Student: A tryptophan on the target meets both CDR1 and CDR3 of my starting nanobody. The target is a B30.2/SPRY domain-containing protein from the newt Pleurodeles waltl.

Target sequence: MVLVSIVLFSVLGHIGADPRGGQNCTCLGRRCEVSETVLLDPDTASRWLVLSEGERRVRRSNVEQDIPDHFRKFNEACVLGRSGFSTGQHYWEVQLLQEGDGWSLGVASDTASLEEWVIEEPEAGVWVVARWGRKGQYVALTSLQATPLTLHEEPVRLGVHLDYEGGRLSLCNADTMEHLYTFTEAGFTDRVYPYLHLGLFAEMRLD

Starting nanobody: QVQLQESGGGLVQAGGSLRLSCAASGNIFSLFAIGWYRQAPGKEREFVAAITSDGSTYYADSVKGRFTISRDNAKNTVYLQMNSLKPEDTAVYYCASFFRGYWGQGTQVTVSS

Backbone model:
Amino acid sequence: MVLVSIVLFSVLGHIGADPRGGQNCTCLGRRCEVSETVLLDPDTASRWLVLSEGERRVRRSNVEQDIPDHFRKFNEACVLGRSGFSTGQHYWEVQLLQEGDGWSLGVASDTASLEEWVIEEPEAGVWVVARWGRKGQYVALTSLQATPLTLHEEPVRLGVHLDYEGGRLSLCNADTMEHLYTFTEAGFTDRVYPYLHLGLFAEMRLD
Amino acid sequence: QVQLQESGGGLVQAGGSLRLSCAASGNIFSLFAIGWYRQAPGKEREFVAAITSDGSTYYADSVKGRFTISRDNAKNTVYLQMNSLKPEDTAVYYCASFFRGYWGQGTQVTVSS
């Protein structure tokens, strides 16, 4: 039956199409559906952070900001992206303008800012790669202990790739495509948000 | 399990000195910058000084030249030596881990004229 063949080609024709207009937007050379424009959420931004450039840029302040309280504000120098994800694949990049004494970068559940202090572990709904200290000790903050990472090149721009249904979060050097770490079997049950944690004198910009 | 403990606050006359101490757990001490914030009545909390795990030091402009931060690796302790104290240095001083967000309970420093 010729009609059966036509239907099959129509169905198979959607397999190779990116529904959002495809380009290679992952550090691992894997296609993503959309490169996200991430804006930071001032309501979650700690009083130790200053947002600028239309909530695309954030710096660690030496002075606690005199701004209204909000029940979603972090006590620590952390901030969430304005948009959260509960399905699909998403990619965004973070430029490290000043690394300071360190940073954490990844995703967090929508309840992370409700705790008195953030526990940066997957069991607490936080999945991050971090850089500790001026010497640049890189780690993935896994459930039991930090997993040391060996990088061949210091990143200036980091890519973050979320595969929600696949339970994967990957981080890479967006300039060199060097893979840093992939969290697997992440068990995402809640909406997750882009998450930044800025150490002393750190500054970052969302692309 | 993770704890920062301040000591050494008190009342001192202008021009005097105090030394604050912050005892930290070994994991915090070895990995993260530790230092001091302060909060005067009616003001926002402000950075005072920090020392990294590798020994680099940072100071707010208002205390530079008067305060010295140091560390004792054998005791897992950070010190803030405060000299030439002024009434505007009166505040609650908090020891903090600047990454991972641990805070002490605070110690009062009062500088009388």

Tutor: That is Trp132, numbering each chain sequentially rather than by an antibody scheme. The structures here are modeled, so every effect on binding is a prediction too.

Student: How does p.Leu31Ile + p.Tyr58Lys affect the thermodynamic favorability of binding?

Tutor: It is predicted to go down. In CDR1, Ile31 keeps leucine's contact with target Trp132. In CDR2, Tyr58 lies against target Arg134 and Phe201, whereas lysine reaches only Phe201. Putting a positive charge near arginine may be costly. The starting design remains the current lead.

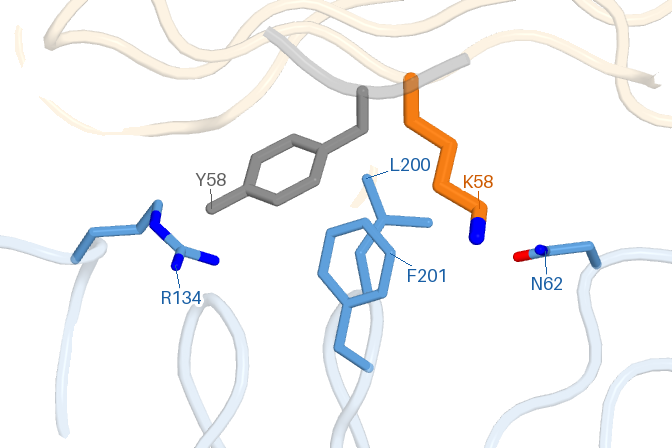
Mutation p.Tyr58Lys near target Arg134 and Phe201, with the old side chain gray, the new one orange and target residues blue. In every panel, a dashed line is a polar contact in that particular model; the text goes by what most predictions agree on, which may be fewer bonds.

Student: With p.Phe99Met + p.Gly101Arg, is binding tightened or loosened?

Tutor: Greatly tightened, by the look of the model. In CDR3, Met99 keeps phenylalanine's contacts with target Gly102, Trp103, His197 and Gly199, but leaves Trp132. Gly101 only grazes target Glu76 and Trp117, while arginine forms a salt bridge with the first and rests against the second. The nanobody shifts, bringing its Arg100 onto target Trp132 and its Asp54 onto target Arg134. The new charge pair is a plausible cause, though the mutations come together. This becomes the current lead.

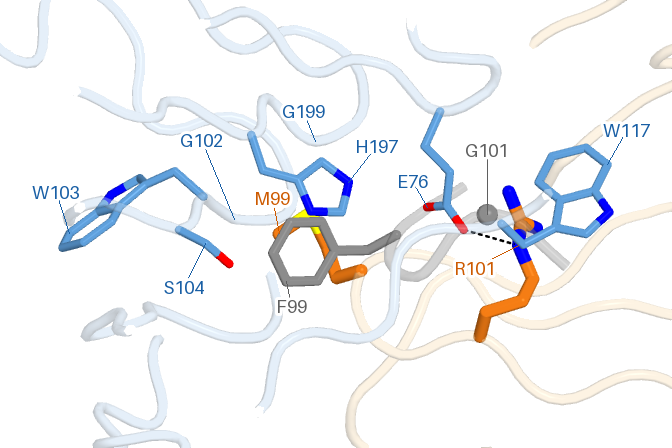
Mutations p.Phe99Met + p.Gly101Arg among target Glu76, Trp103, Trp117 and His197.

Student: Does p.Leu31Gln + p.Tyr58Lys hurt binding?

Tutor: Yes, it is predicted to hurt badly. Gln31 stays on target Trp132 and hydrogen-bonds to Gln137, which leucine simply touches. In the current lead, Tyr58 hydrogen-bonds to the backbone of target Ser61 and Asn62 and contacts Leu200. Lysine only touches Asn62, a loss the glutamine may be unable to offset.

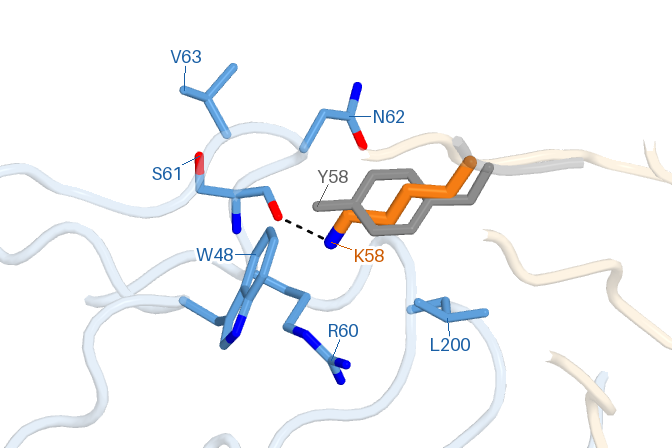
Mutation p.Tyr58Lys beside target Ser61, Asn62 and Leu200.

Student: What would you expect p.Tyr59Gln + p.Arg100Asp to do to binding strength?

Tutor: Probably weaken it. In CDR2, position 59 loses its faint contact with target Asn62. In CDR3, Arg100 lies against target Trp132, but aspartate pairs with target Arg60 instead. The nanobody moves, and its Asp54 leaves target Arg134. The new salt bridge apparently does not repay those losses.

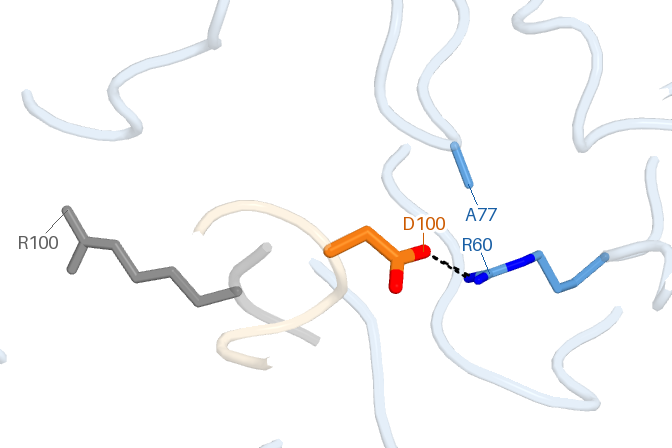
Mutation p.Arg100Asp near target Arg60, with the earlier binder overlaid on the new pose.

Student: How does binding favorability respond to p.Leu31Ile + p.Tyr58Asn?

Tutor: It goes up in the prediction. Ile31 holds target Trp132 but releases Gln137. Asn58 gives up tyrosine's backbone hydrogen bonds yet still touches target Asn62 and Leu200. Elsewhere, binder Tyr37 meets target Trp117, and binder Ser56 hydrogen-bonds to target Arg134. A smaller neutral side chain at 58 may help CDR2 settle, although neither mutation is tested alone. Both carry forward into the current lead.

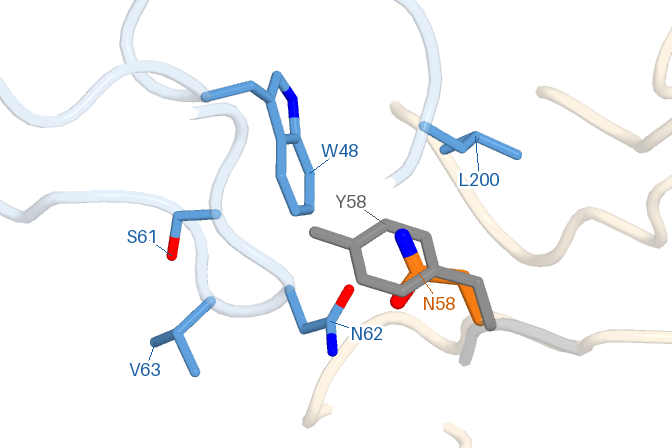
Mutation p.Tyr58Asn beside target Asn62 and Leu200.

Student: Is binding tighter or looser with p.Phe32Leu + p.Phe98Tyr?

Tutor: Much looser, it appears, as the model finds no reliable placement. In the current lead, CDR1's Phe32 lies against target Trp132, while CDR3's Phe98 just brushes target Arg60. Losing an aromatic partner for the tryptophan could matter, but there are no trustworthy new contacts to check.

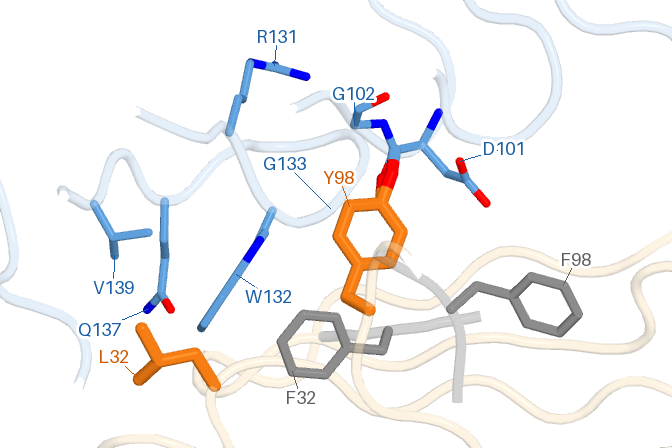
Mutations p.Phe32Leu + p.Phe98Tyr, with target Trp132 and Gln137 in view.

Student: Does binding suffer with p.Asp54Met + p.Ser56Arg?

Tutor: Yes, severely in the prediction, which leaves the pose uncertain. Before, CDR2's Asp54 forms a salt bridge with target Arg134, and Ser56 hydrogen-bonds to that arginine and touches Phe201. Removing the negative charge while adding a positive one nearby plausibly turns attraction into repulsion.

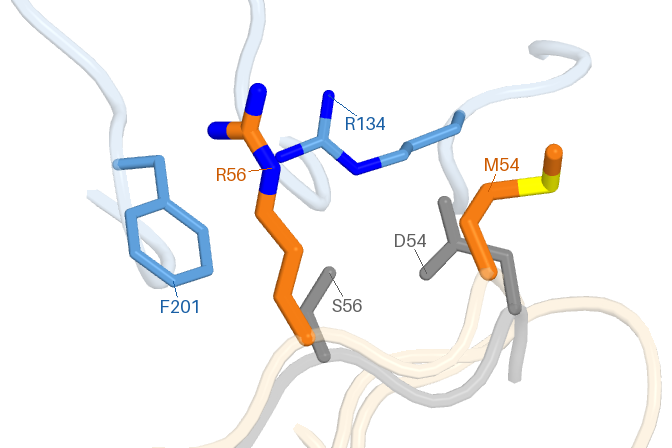
Mutations p.Asp54Met + p.Ser56Arg near target Arg134 and Phe201.

Student: What effect do you expect from p.Ala33Asn + p.Ser53Trp?

Tutor: Probably much weaker binding, with no dependable modeled arrangement. In the current lead, CDR1's Ala33 makes a backbone hydrogen bond to target Asp101, and CDR2's Ser53 skims target Arg134. Both replacements are larger, so crowding is possible, but the contacts do not settle it.

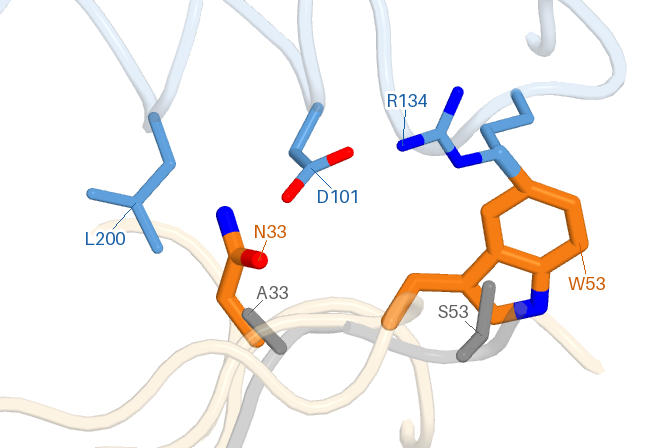
Mutations p.Ala33Asn + p.Ser53Trp near target Asp101 and Arg134.

Student: What happens to the favorability of binding with p.Ala50Val + p.Asn58Asp?

Tutor: It is computed to fall sharply. In CDR2, Val50 rests on target Leu200, which alanine scarcely reaches, but Asp58 loses Leu200 and keeps only Asn62. The pose shifts, separating binder Thr52 from target Asp101 and breaking binder Ser56's hydrogen bond to target Arg134. A charge may fit poorly beside the hydrophobic leucine.

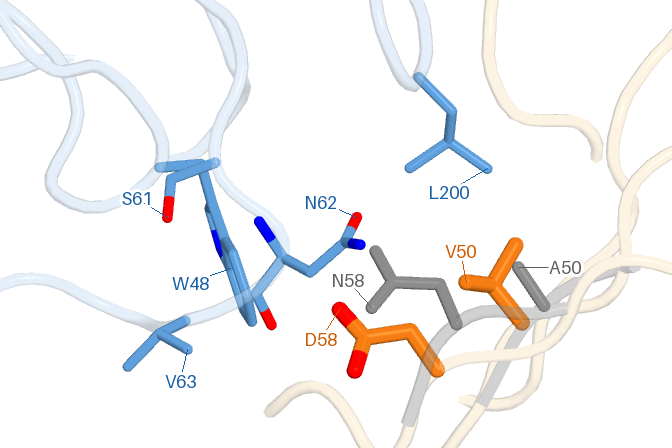
Mutations p.Ala50Val + p.Asn58Asp beside target Asn62 and Leu200.

Student: Does p.Asp54Ile + p.Asn58Asp tighten or loosen binding?

Tutor: It loosens it greatly, going by the model. Ile54 touches target Arg134 but cannot form aspartate's salt bridge, and binder Ser56 loses its hydrogen bond there. Asp58 again lets go of target Leu200. Moving the negative charge along CDR2 seems a poor substitute for pairing it directly with the arginine.

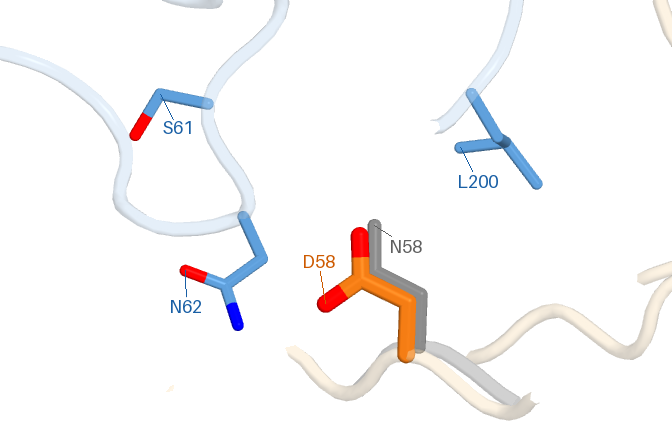
Mutation p.Asn58Asp near target Ser61, Asn62 and Leu200.

Student: Is p.Phe32Met + p.Thr52Arg harmful to binding?

Tutor: Yes, it is predicted to be very harmful, and no convincing pose emerges. Methionine removes the ring that meets target Trp132. In the current lead, CDR2's Thr52 nestles among target Asp101, Leu200 and Phe201, where arginine may be too long despite the nearby acid. Either mutation could be responsible.

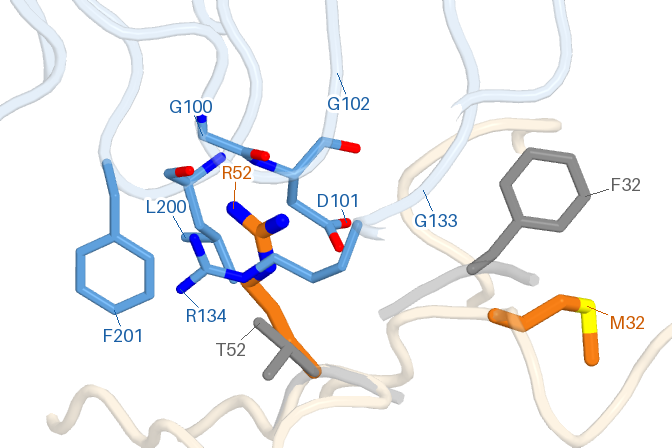
Mutations p.Phe32Met + p.Thr52Arg overlaid on the earlier pose, near target Asp101, Leu200 and Phe201.

Student: What should p.Asp54Glu + p.Arg101Ser do to binding strength?

Tutor: Probably weaken it a great deal. Glu54 preserves the salt bridge with target Arg134, but its longer side chain approaches the like charge of target Asp101. Binder Ser101 offers target Glu76 a hydrogen bond in place of a salt bridge and no longer reaches Trp117. Length may matter at both positions.

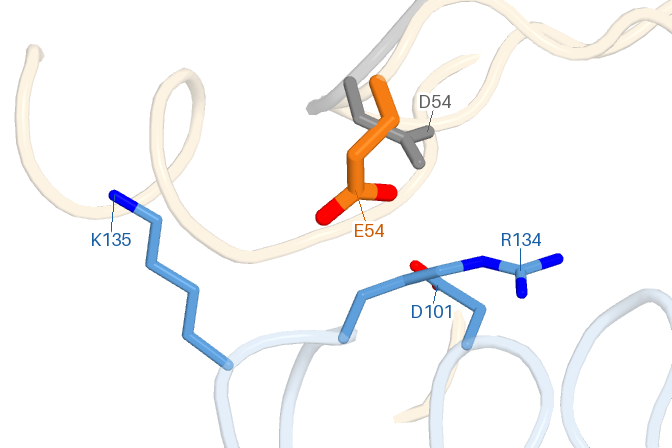
Mutation p.Asp54Glu near target Asp101, Arg134 and Lys135.

Student: How is binding favorability affected by p.Asn58Tyr + p.Arg101Gly?

Tutor: It drops steeply in the prediction. Both mutations restore starting residues. The nanobody shifts, and Tyr58 trades target Asn62 and Leu200 for Phe201 and a hydrogen bond to Arg134. Gly101 hardly reaches target Glu76 or Trp117, and binder Tyr37 also leaves Trp117. This fits the idea that the arginine anchors the pose.

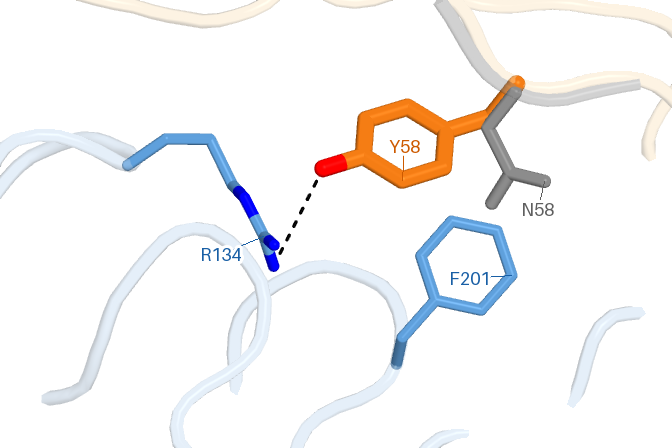
Mutation p.Asn58Tyr beside target Arg134 and Phe201, with the earlier binder overlaid on the new pose.

Student: With p.Ser53Leu + p.Arg100Gln, does binding get tighter or looser?

Tutor: Far looser, it seems, since the model cannot place the nanobody with confidence. Ser53 has only a passing contact with target Arg134, while Arg100 lies against target Trp132. Neutral glutamine would lose any attraction between a positive charge and that aromatic ring, though leucine's bulk could also be responsible.

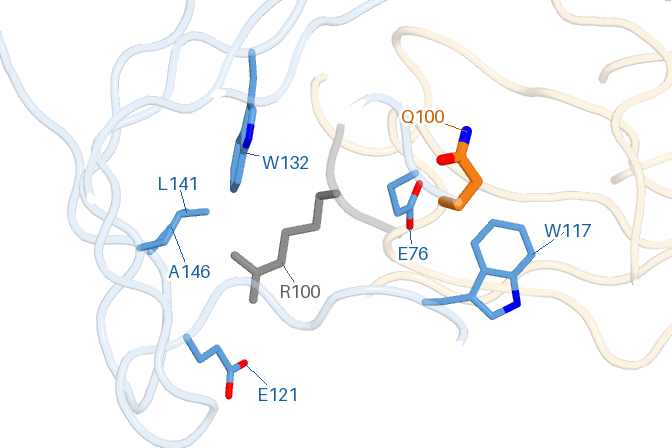
Mutation p.Arg100Gln overlaid on the earlier pose, near target Trp117, Glu121 and Trp132.

Student: Does p.Asp54Thr + p.Arg101Gln impair binding?

Tutor: Yes, it is expected to impair it heavily. Thr54 leaves target Arg134 for Lys135, and Gln101 only brushes target Glu76, losing Trp117. Both salt bridges disappear and the pose shifts. Neutral polar groups seem unable to stand in for these charges.

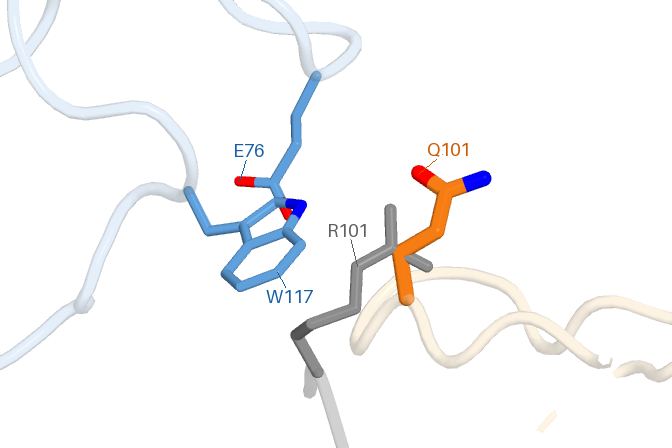
Mutation p.Arg101Gln near target Glu76 and Trp117.

Student: What would you predict for p.Tyr59Leu + p.Phe98Trp?

Tutor: Probably weaker binding. Like the residues they replace, Leu59 makes only glancing contact with target Asn62, and Trp98 with target Arg60. Binder Ser56 loses its hydrogen bond to target Arg134, but the contacts offer little explanation.

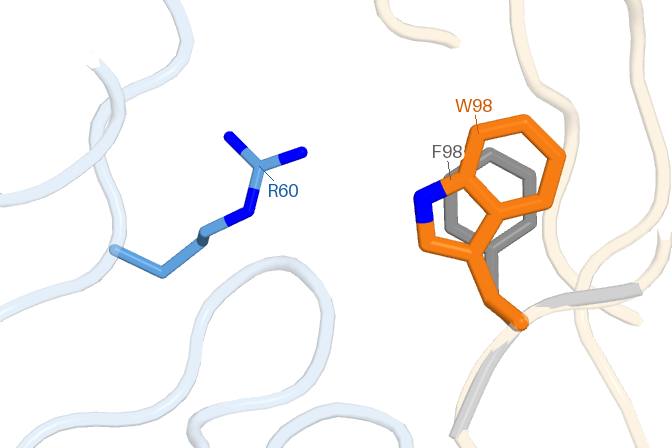
Mutation p.Phe98Trp near target Arg60.

Student: How does p.Ala50Met + p.Tyr59Glu change the favorability of binding?

Tutor: It is predicted to rise. Met50 lies against target Leu200, which alanine only skims, while Glu59 has no lasting target contact. Binder Asn58 gains a hydrogen bond to the backbone of target Asn62. Binder Ala33 and Ser56 lose their hydrogen bonds, and Thr52 leaves target Phe201. Flexible methionine may fill the space by Leu200 more comfortably than branched valine, but their accompanying mutations differ. This becomes the current lead.

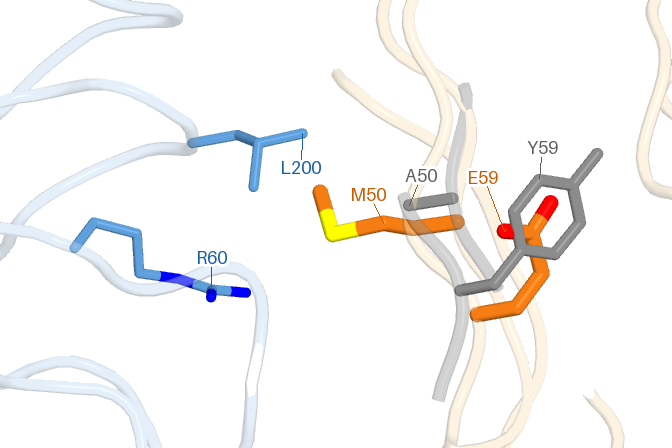
Mutations p.Ala50Met + p.Tyr59Glu near target Arg60 and Leu200.

Student: Which design is best overall?

Tutor: That last one, carrying p.Leu31Ile + p.Ala50Met + p.Tyr58Asn + p.Tyr59Glu + p.Phe99Met + p.Gly101Arg. It is predicted to bind far better than the start, with a confidently modeled interface.

Final nanobody: QVQLQESGGGLVQAGGSLRLSCAASGNIFSIFAIGWYRQAPGKEREFVAMITSDGSTNEADSVKGRFTISRDNAKNTVYLQMNSLKPEDTAVYYCASFMRRYWGQGTQVTVSS

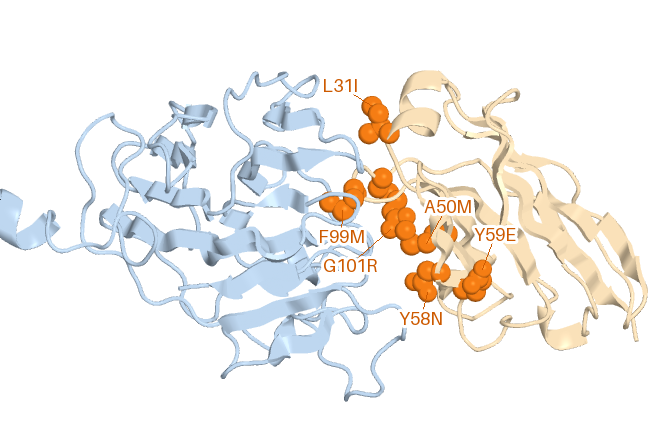
The whole final complex, with the target pale blue, the binder pale orange and side chains that differ from the start as orange spheres.

Student: So what does this target want from a binder?

Tutor: The predictions favor two charge pairs: a long, positive Arg101 on the binder reaching target Glu76 and Trp117, and a short, negative Asp54 facing target Arg134. Around target Trp132, they favor hydrophobic Ile31, aromatic Phe32 and positive Arg100. Target Leu200 suits flexible Met50, compact Thr52 and neutral Asn58, which also bonds to the target's Asn62 backbone. Binder Met99 covers target Trp103 and His197, while framework Tyr37, Arg45 and Trp103 gather around target Trp117.

They argue against breaking either charge pair, putting lysine or aspartate at binder position 58, removing the ring at 32, or adding bulk at 52, 53 or 56. Because every design changes two residues together, each single-position preference remains an inference.